A minibinder against a putative NAD(P)H nitroreductase from Flavobacteriia

Target nitroreductase sequence: MQTLLQKIQQRRSIFPKDYTGDAVSSEHMDQILEAARWAPTHKKTQPWKYKVFQGNGLKQLGDFMTAQFVKDSGKAESFKSRKLAEKMQQSSAVVLIFLNRQIKESLPEWEEVAAVSMSVQNMWLTAHDLGYGCYWSSPKSFAKMQEFEAIDLESNDQFLGFLYIGTVDSQPEELPKRKSVEEFVQFIN

Starting minibinder, 91 residues: GNAGSDFFYAFEDDEEYKEDMKELVVFIKDLIKRVKEAKKLLKAAQGDKKARAEYKEELEFLIAMYVLNLNHYEEDGGDPDIIEALEEEYQ

This is the structural model for those sequences.
Amino acid sequence: MQTLLQKIQQRRSIFPKDYTGDAVSSEHMDQILEAARWAPTHKKTQPWKYKVFQGNGLKQLGDFMTAQFVKDSGKAESFKSRKLAEKMQQSSAVVLIFLNRQIKESLPEWEEVAAVSMSVQNMWLTAHDLGYGCYWSSPKSFAKMQEFEAIDLESNDQFLGFLYIGTVDSQPEELPKRKSVEEFVQFIN
Amino acid sequence: GNAGSDFFYAFEDDEEYKEDMKELVVFIKDLIKRVKEAKKLLKAAQGDKKARAEYKEELEFLIAMYVLNLNHYEEDGGDPDIIEALEEEYQ
């Protein structure tokens, strides 16, 4: 039995290449997504939007990514699109992460990005606690998600990356080196 | 001035990105090798019209693959010194 602090310390990026390829149960996916809604938000804007891909949806996502990177050649295949499609096929689920800006609330963008980031971390910690591997990737050059016919987006939705979720045989036990608390904390008494 | 426009491109781990970029360089080097071999085969097939057509089609495909993947390397923040070395090797 681990404390909350121990679970936080043990959470790692676990990459799709190490996933075992079994499904995430609907009960576990529901718990992961429930965690997402409990992040704090200024003015309760909840500026997150998620598109969850499982089963055949993973193939649809991989096919979309491939089409976006193979432009005017019917025979050419980019290395990047191949690697992305592989990650989709290795995963049990992929969550597309969007910032849904609530522009009328006049909040700074950084506050709403921070809220989405806390929401994603809640999902990540929950997936870890349930025994899954998880990894958030935000590649700099990625597909134009507004062109993806399988998903409904608003014009101001901004893509923030992929959350890969997968079954694993084990989770890493070794703790990485981190700066000590004294290096980034000052007490004022 | 909101620096936040560049703020959230990498959230924890560049390890997979770095490994993928290394593999992409290897992939491009293999394409360069295959282009050079296809050029040799095309040159050696003098007088064989069918073979020359096939080698020319393969050469054009390999060049297109080289150009595409080198462009992706640059777009994803590839090392300019490595790009220069690959372009020199291609010559």

The site had two parts. In one, the binder's N-terminal loop lay against target Trp136 and Ser13 and formed salt bridges with target Arg11 and Arg178. In the other, the binder's two helices gathered around target Phe79, an aromatic ring set among the basic residues Lys80, Lys83 and Lys87. All structures and effects on binding described here came from computational prediction, not from laboratory measurement. Each trial was made on the best design so far, called the incumbent.

Trial 1. L24K replaced a leucine of the binder's first helix that packed against target Phe79. Predicted binding placed the variant far below the incumbent, and Leu24 was kept. No reliable binding arrangement emerged, so the lysine's contacts could not be read. The likely cost was that of putting a charge where a nonpolar side chain had covered an aromatic ring.

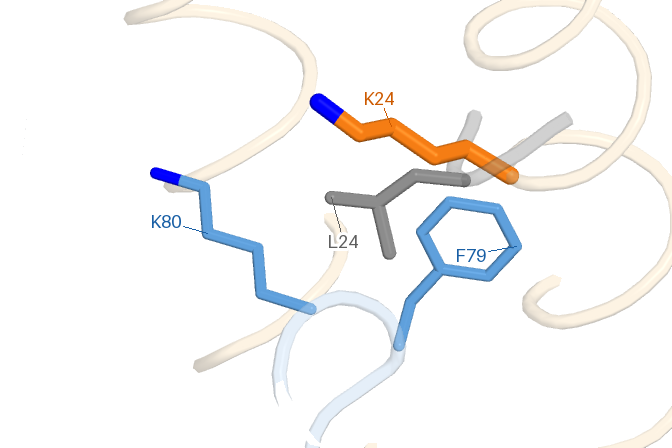
L24K beside target Phe79 and Lys80, with the old side chain in gray, the new one in orange and target residues in blue. Throughout, dashed lines are the polar contacts of just the one model drawn; some don't hold up in repeat predictions, and the text doesn't count them.

Trial 2. E12D shortened a binder loop glutamate that formed salt bridges with target Arg11 and Arg178 and a hydrogen bond with target Ser13. Modelled binding was essentially preserved, and the incumbent stood. Asp12 held both salt bridges but lost the hydrogen bond, while binder Phe7 gained contact with target Val113. Charge seemed to matter more here than reach.

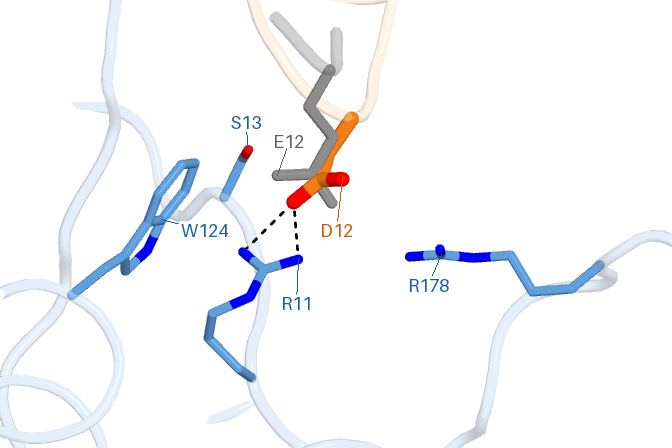
E12D among target Arg11, Ser13, Trp124 and Arg178.

Trial 3. E15F put an aromatic ring on the binder's first helix, where a glutamate had only grazed target Phe15. Predicted affinity held steady, and the substitution was not adopted. The new ring did pack against target Phe15, but this added contact apparently contributed little.

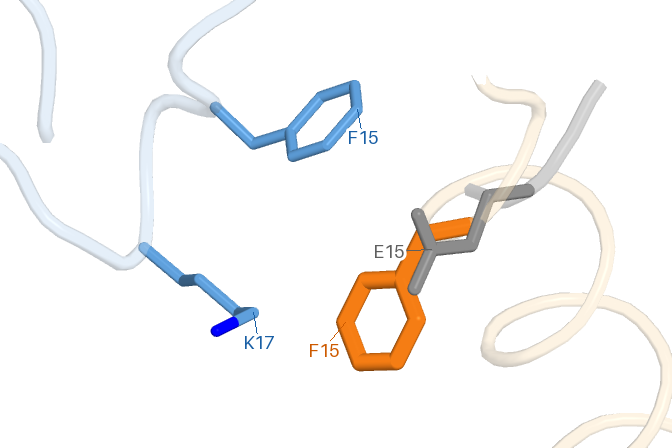
E15F beside target Phe15 and Lys17.

Trial 4. D13G removed the side chain of a binder loop aspartate that rested against target Ser13. With it, the binder was expected to outbind the incumbent, and Gly13 was carried forward. The glycine only brushed target Phe15 and Tyr135, but binder Phe11 gained a backbone hydrogen bond to target Ser13. Farther off, binder Phe61 and Met65 lost their packing against target Lys75 and Ala76. The small, flexible glycine may have let the loop settle more favorably against the target.

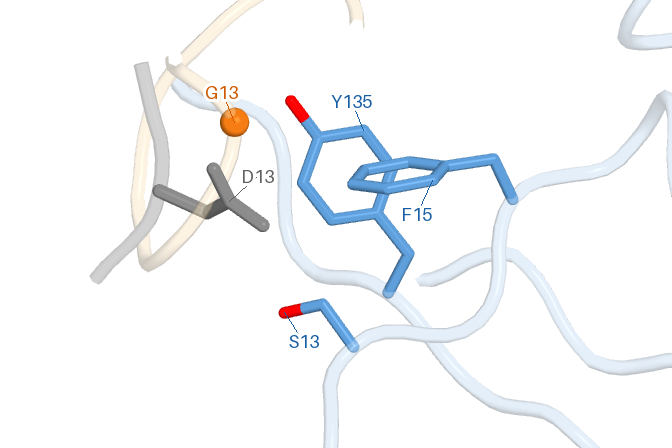
D13G near target Ser13, Phe15 and Tyr135.

Trial 5. F7L changed a binder loop residue that lightly touched target Ser138, Pro139 and Lys140, while L24Y changed the leucine on target Phe79. The pair was computed to bind about level with the incumbent, and neither substitution was kept. Tyr24 still packed on target Phe79, and Leu7 lay against target Phe79 and Lys80. Binder Phe8 gained target Pro139 and Phe162, and binder Phe61 regained target Lys75. Position 24 appeared to accept an uncharged ring where it had rejected lysine.

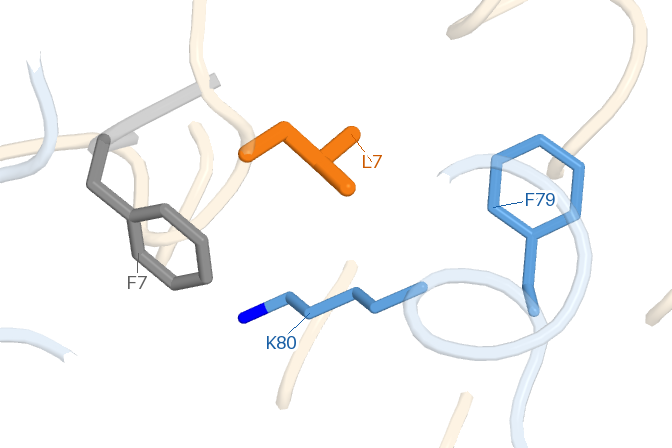
F7L beside target Phe79 and Lys80, with the old binder laid onto the new pose.

Trial 6. E12T replaced the binder glutamate held by target Arg11, Arg178 and Ser13, and L68S replaced a second-helix leucine packed against target Ser78. Predicted binding was severely impaired, and both were discarded. The variant could not be placed on the target with confidence. Threonine lacks the charge that aspartate had preserved, and serine offers little nonpolar surface, so either loss, or both, could have been responsible.

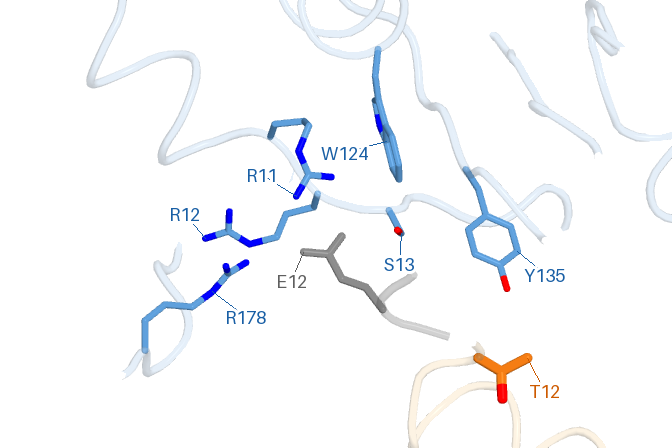
E12T among target Arg11, Ser13 and Arg178, with the variant laid onto the earlier design's pose.

Trial 7. F8W and A10S altered the binder loop, where Phe8 packed against target Lys80, Ala10 lay against target Ser137 and Ser138, and each made a backbone hydrogen bond to target Tyr135. Computed affinity hardly moved, and the incumbent remained. Trp8 only skimmed target Ser137 and Pro139, while Ser10 stayed against Ser137. That contacts could be lost at so little cost suggested that this stretch of loop had several comparable arrangements.

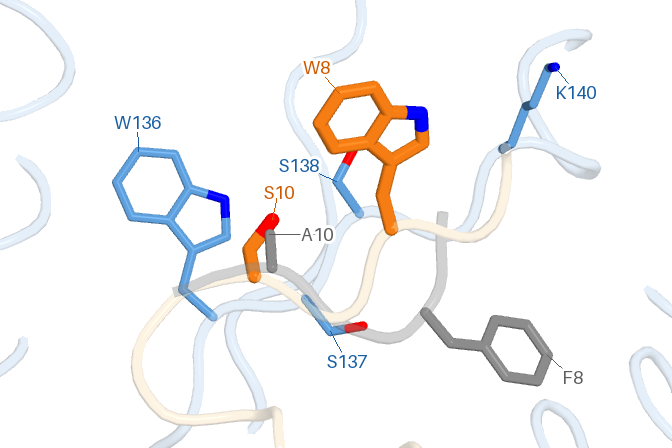
F8W and A10S near target Trp136, Ser137, Ser138 and Lys140, with the old binder laid onto the new pose.

Trial 8. E16M replaced a first-helix glutamate that packed on target Phe15 and paired with target Lys87, and M65L replaced a second-helix methionine that just reached target Glu77. With both included, the binder was predicted to underperform the incumbent, and neither was retained. The binder shifted on the target. Met16 lay against target Phe15, Pro16 and Lys87, and Leu65 made only slight contact with target Glu77. The lost salt bridge was a plausible cause, although the two substitutions were not tested apart.

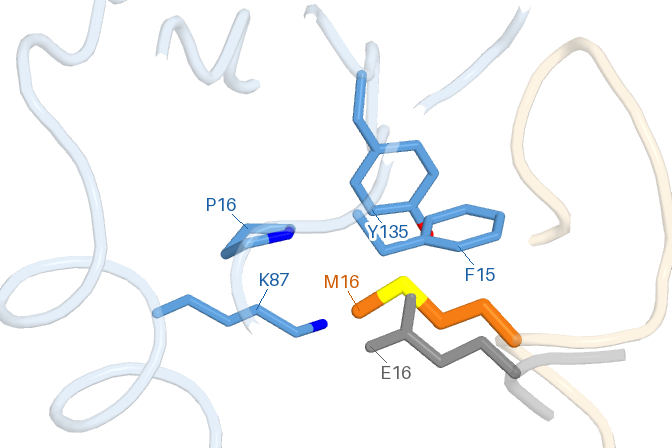
E16M among target Phe15, Pro16, Lys87 and Tyr135.

Trial 9. F7M replaced the binder ring that grazed target Ser138, Pro139 and Lys140, and L24F replaced the leucine against target Phe79. The prediction placed the variant level with the incumbent, which was retained. Met7 found no stable partner, while Phe24 kept the contact with target Phe79. As in trial 5, the phenylalanine at position 7 seemed dispensable, and a ring at position 24 seemed tolerable.

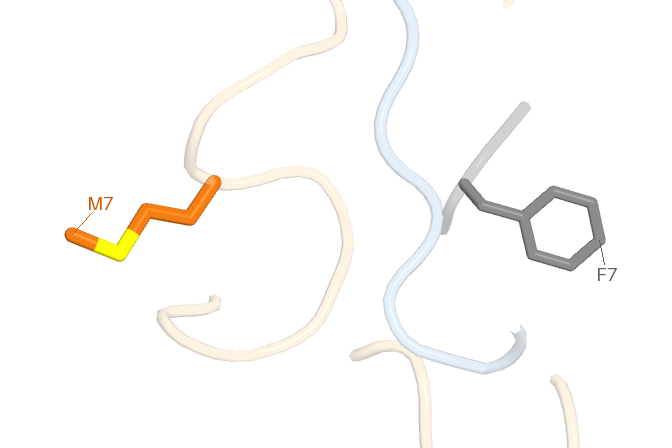
F7M, with the old binder laid onto the new pose and no target residue close enough to be drawn.

Trial 10. F7M, at the same lightly engaged loop position, was combined with H72D, at a second-helix histidine that packed against target Lys80. Modelled binding was preserved, and the incumbent was unchanged. This time Met7 packed on target Pro139 and Lys140, and binder Met65 regained target Ala76. Asp72 lay against target Lys80 without forming a salt bridge, which may be why the complementary charge brought no evident benefit.

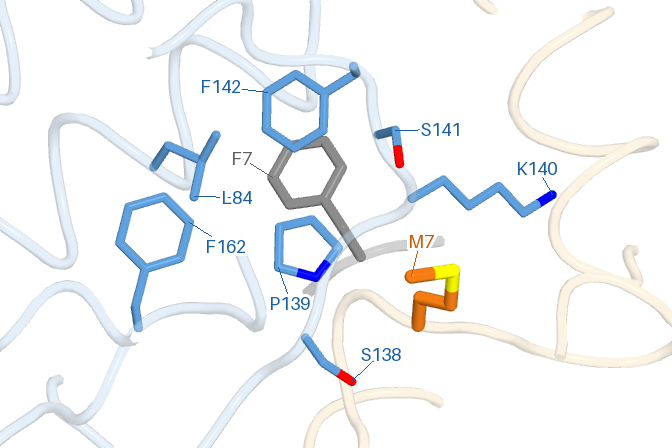
F7M near target Ser138, Pro139, Lys140 and Phe142.

Trial 11. H72N alone replaced the binder histidine beside target Lys80. Predicted affinity held steady, and His72 stayed. Asn72 packed against the same lysine, and binder Met65 again met target Ala76. The contact with Lys80 apparently did not require a histidine ring.

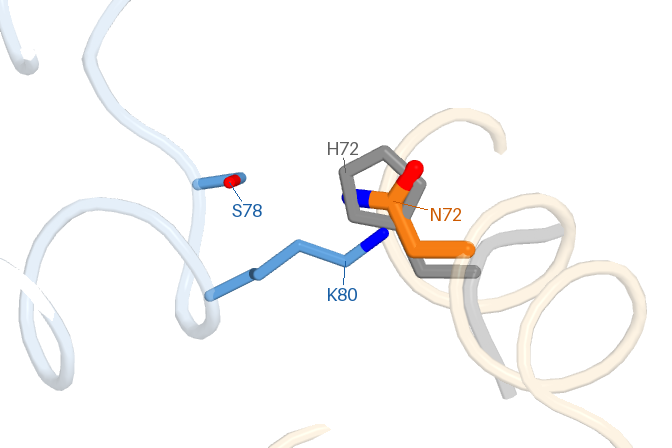
H72N beside target Ser78 and Lys80.

Trial 12. D20L replaced a first-helix aspartate that formed a salt bridge with target Lys83, and F61N replaced a second-helix ring in marginal contact with target Ala76. With both included, the binder was expected to outbind the incumbent, and both were carried forward. Leu20 packed against target Lys83, and Asn61 only brushed target Lys75. In the binder loop, Phe7 gained target Lys80, Phe8 gained target Phe79, and Tyr9 made a backbone hydrogen bond to target Ser137. A lysine offers a hydrocarbon stem as well as a charge, which may have suited leucine, but neither substitution could be credited alone.

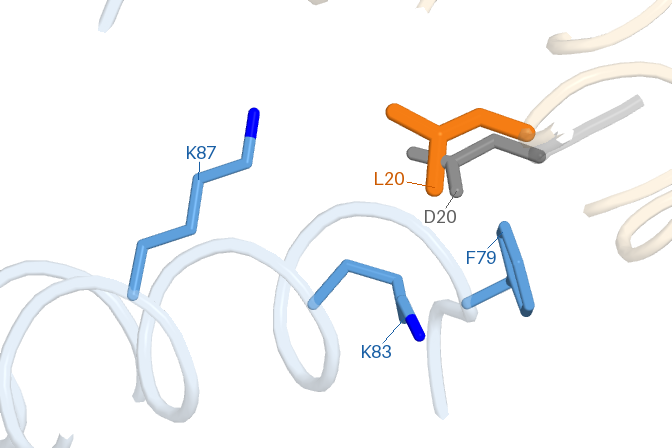
D20L among target Phe79, Lys83 and Lys87.

Trial 13. M65A trimmed the second-helix methionine, which in this incumbent packed against target Ala76. Predicted binding placed the variant far above the incumbent, which it replaced. Ala65 packed on target Glu77, binder Arg34 formed a salt bridge with that same glutamate, and binder Leu20 reached target Phe79. Binder Phe7 gave up contacts with target Phe69 and Phe142. Removing bulk probably let the helices seat more closely around Glu77, an opportunity that the larger leucine of trial 8 may not have offered.

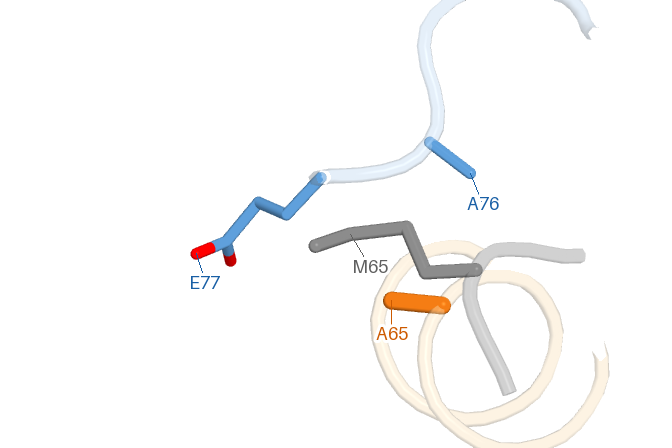
M65A beside target Ala76 and Glu77.

Trial 14. R34F replaced the first-helix arginine now paired with target Glu77. Computed binding was impaired, and Arg34 was kept. Phe34 made no lasting contact, and binder Leu20 lost target Phe79. Binder Phe27 gained target Glu77, and target Lys75 gained a salt bridge from binder Glu57 and packing from binder Asn61. These additions apparently did not make up for the lost ion pair and packing.

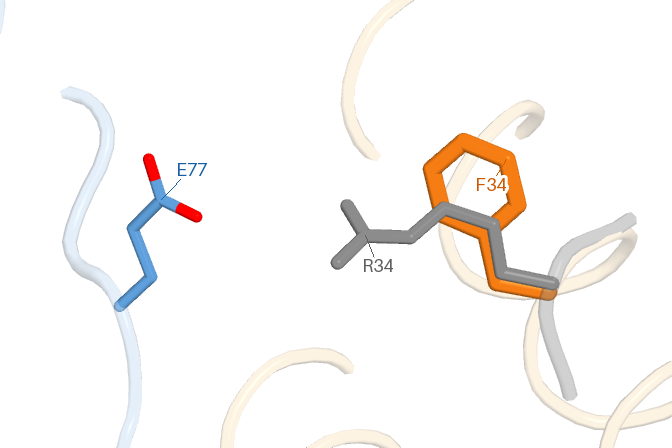
R34F near target Glu77.

Trial 15. D6E lengthened a binder loop aspartate that was hydrogen-bonded to target Ser141. Predicted affinity stayed about the same, and the substitution was not taken up. Glu6 lost that bond and only grazed target Pro139 and Lys140. Binder Leu68 gained target Phe69, while binder Ala10 lost target Ser137. The hydrogen bond seemed to be either minor or easily offset.

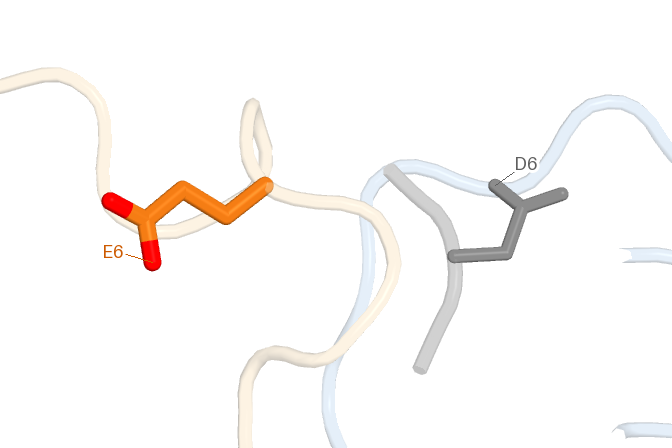
D6E, with the old binder laid onto the new pose and no target residue near enough to be drawn.

Trial 16. L24F and H72Q replaced the binder residues packed against target Phe79 and Lys80, respectively. With both included, the binder was predicted to underperform the incumbent, and the pair was set aside. Phe24 remained on target Phe79, and Gln72 kept target Lys80 while adding hydrogen bonds to target Ser78 and the backbone of target Phe69. Binder Phe27, Ala65 and Asn69 gained packing on target Glu77, Ala76 and Ser78, respectively, and binder Asp6 lost its bond to target Ser141. These contacts did not explain the decline, and both positions had tolerated substitution in an earlier incumbent.

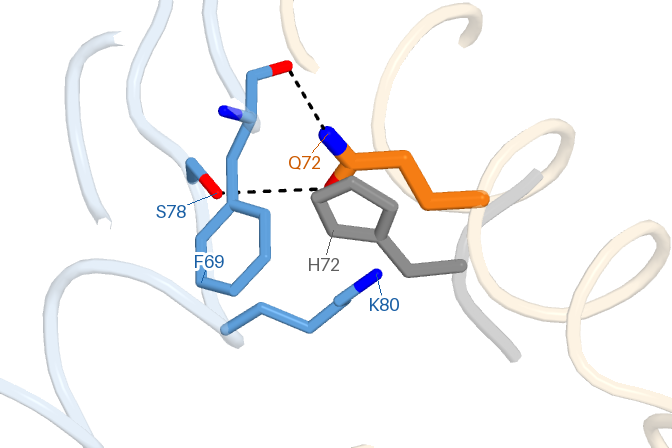
H72Q among target Phe69, Ser78 and Lys80, with the old binder laid onto the new pose.

Trial 17. L20A and E23R changed two first-helix residues that both lay against target Phe79, with Leu20 also packing on target Lys83 and Glu23 forming a salt bridge to it. Predicted binding fell far below that of the incumbent, and neither substitution was kept. No dependable model of the complex emerged. Alanine presumably withdrew nonpolar cover while arginine set a positive charge beside the lysine, but their shares of the loss could not be separated.

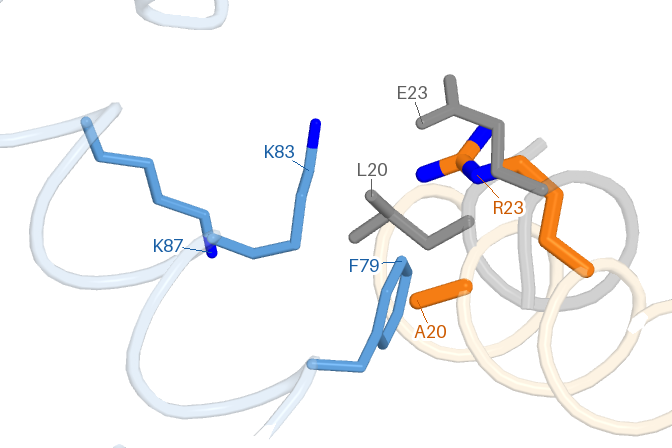
L20A and E23R near target Phe79, Lys83 and Lys87.

The best design overall was that of trial 13, which carried D13G, D20L, F61N and M65A. It was predicted to bind far better than the starting design, and its interface was modelled with confidence.

Final sequence: GNAGSDFFYAFEGDEEYKELMKELVVFIKDLIKRVKEAKKLLKAAQGDKKARAEYKEELENLIAAYVLNLNHYEEDGGDPDIIEALEEEYQ

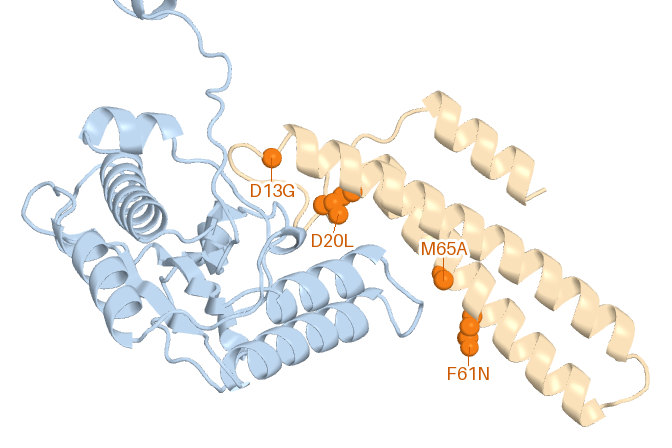
The whole final complex, with the target in pale blue, the binder in pale orange and the side chains that differ from the start as orange spheres.

Taken together, the predictions favored a binder that surrounded target Phe79 with nonpolar side chains and answered the neighboring charges. Binder Leu20, Leu24 and Phe27 covered the ring, joined by Phe7 and Phe8 from the loop. Around them, binder Glu23, Asp76 and Arg34 paired with target Lys83, Lys80 and Glu77, respectively, and binder Glu16 lay on target Phe15 while pairing with target Lys17. On the second helix, the predictions favored a small residue at position 65, near binder Leu68, which packed on target Ser73 and Ser78, and binder Asn69, which hydrogen-bonded to the target backbone.

In the binder loop, the predictions favored an acidic residue at position 12, facing target Arg11 and Arg178, and glycine at position 13, with Tyr9 and Phe11 making backbone hydrogen bonds to target Ser138 and Trp136. Binder positions 6, 7, 8, 10 and 15 tolerated the substitutions tried, and position 72 accepted aspartate or asparagine. The predictions disfavored lysine at 24, the bulk of methionine at 65 and phenylalanine in place of Arg34. They also disfavored the paired substitutions that removed an acid at 12, 16 or 23, and the combination of L24F with H72Q. Added contacts alone were no assurance of better predicted binding.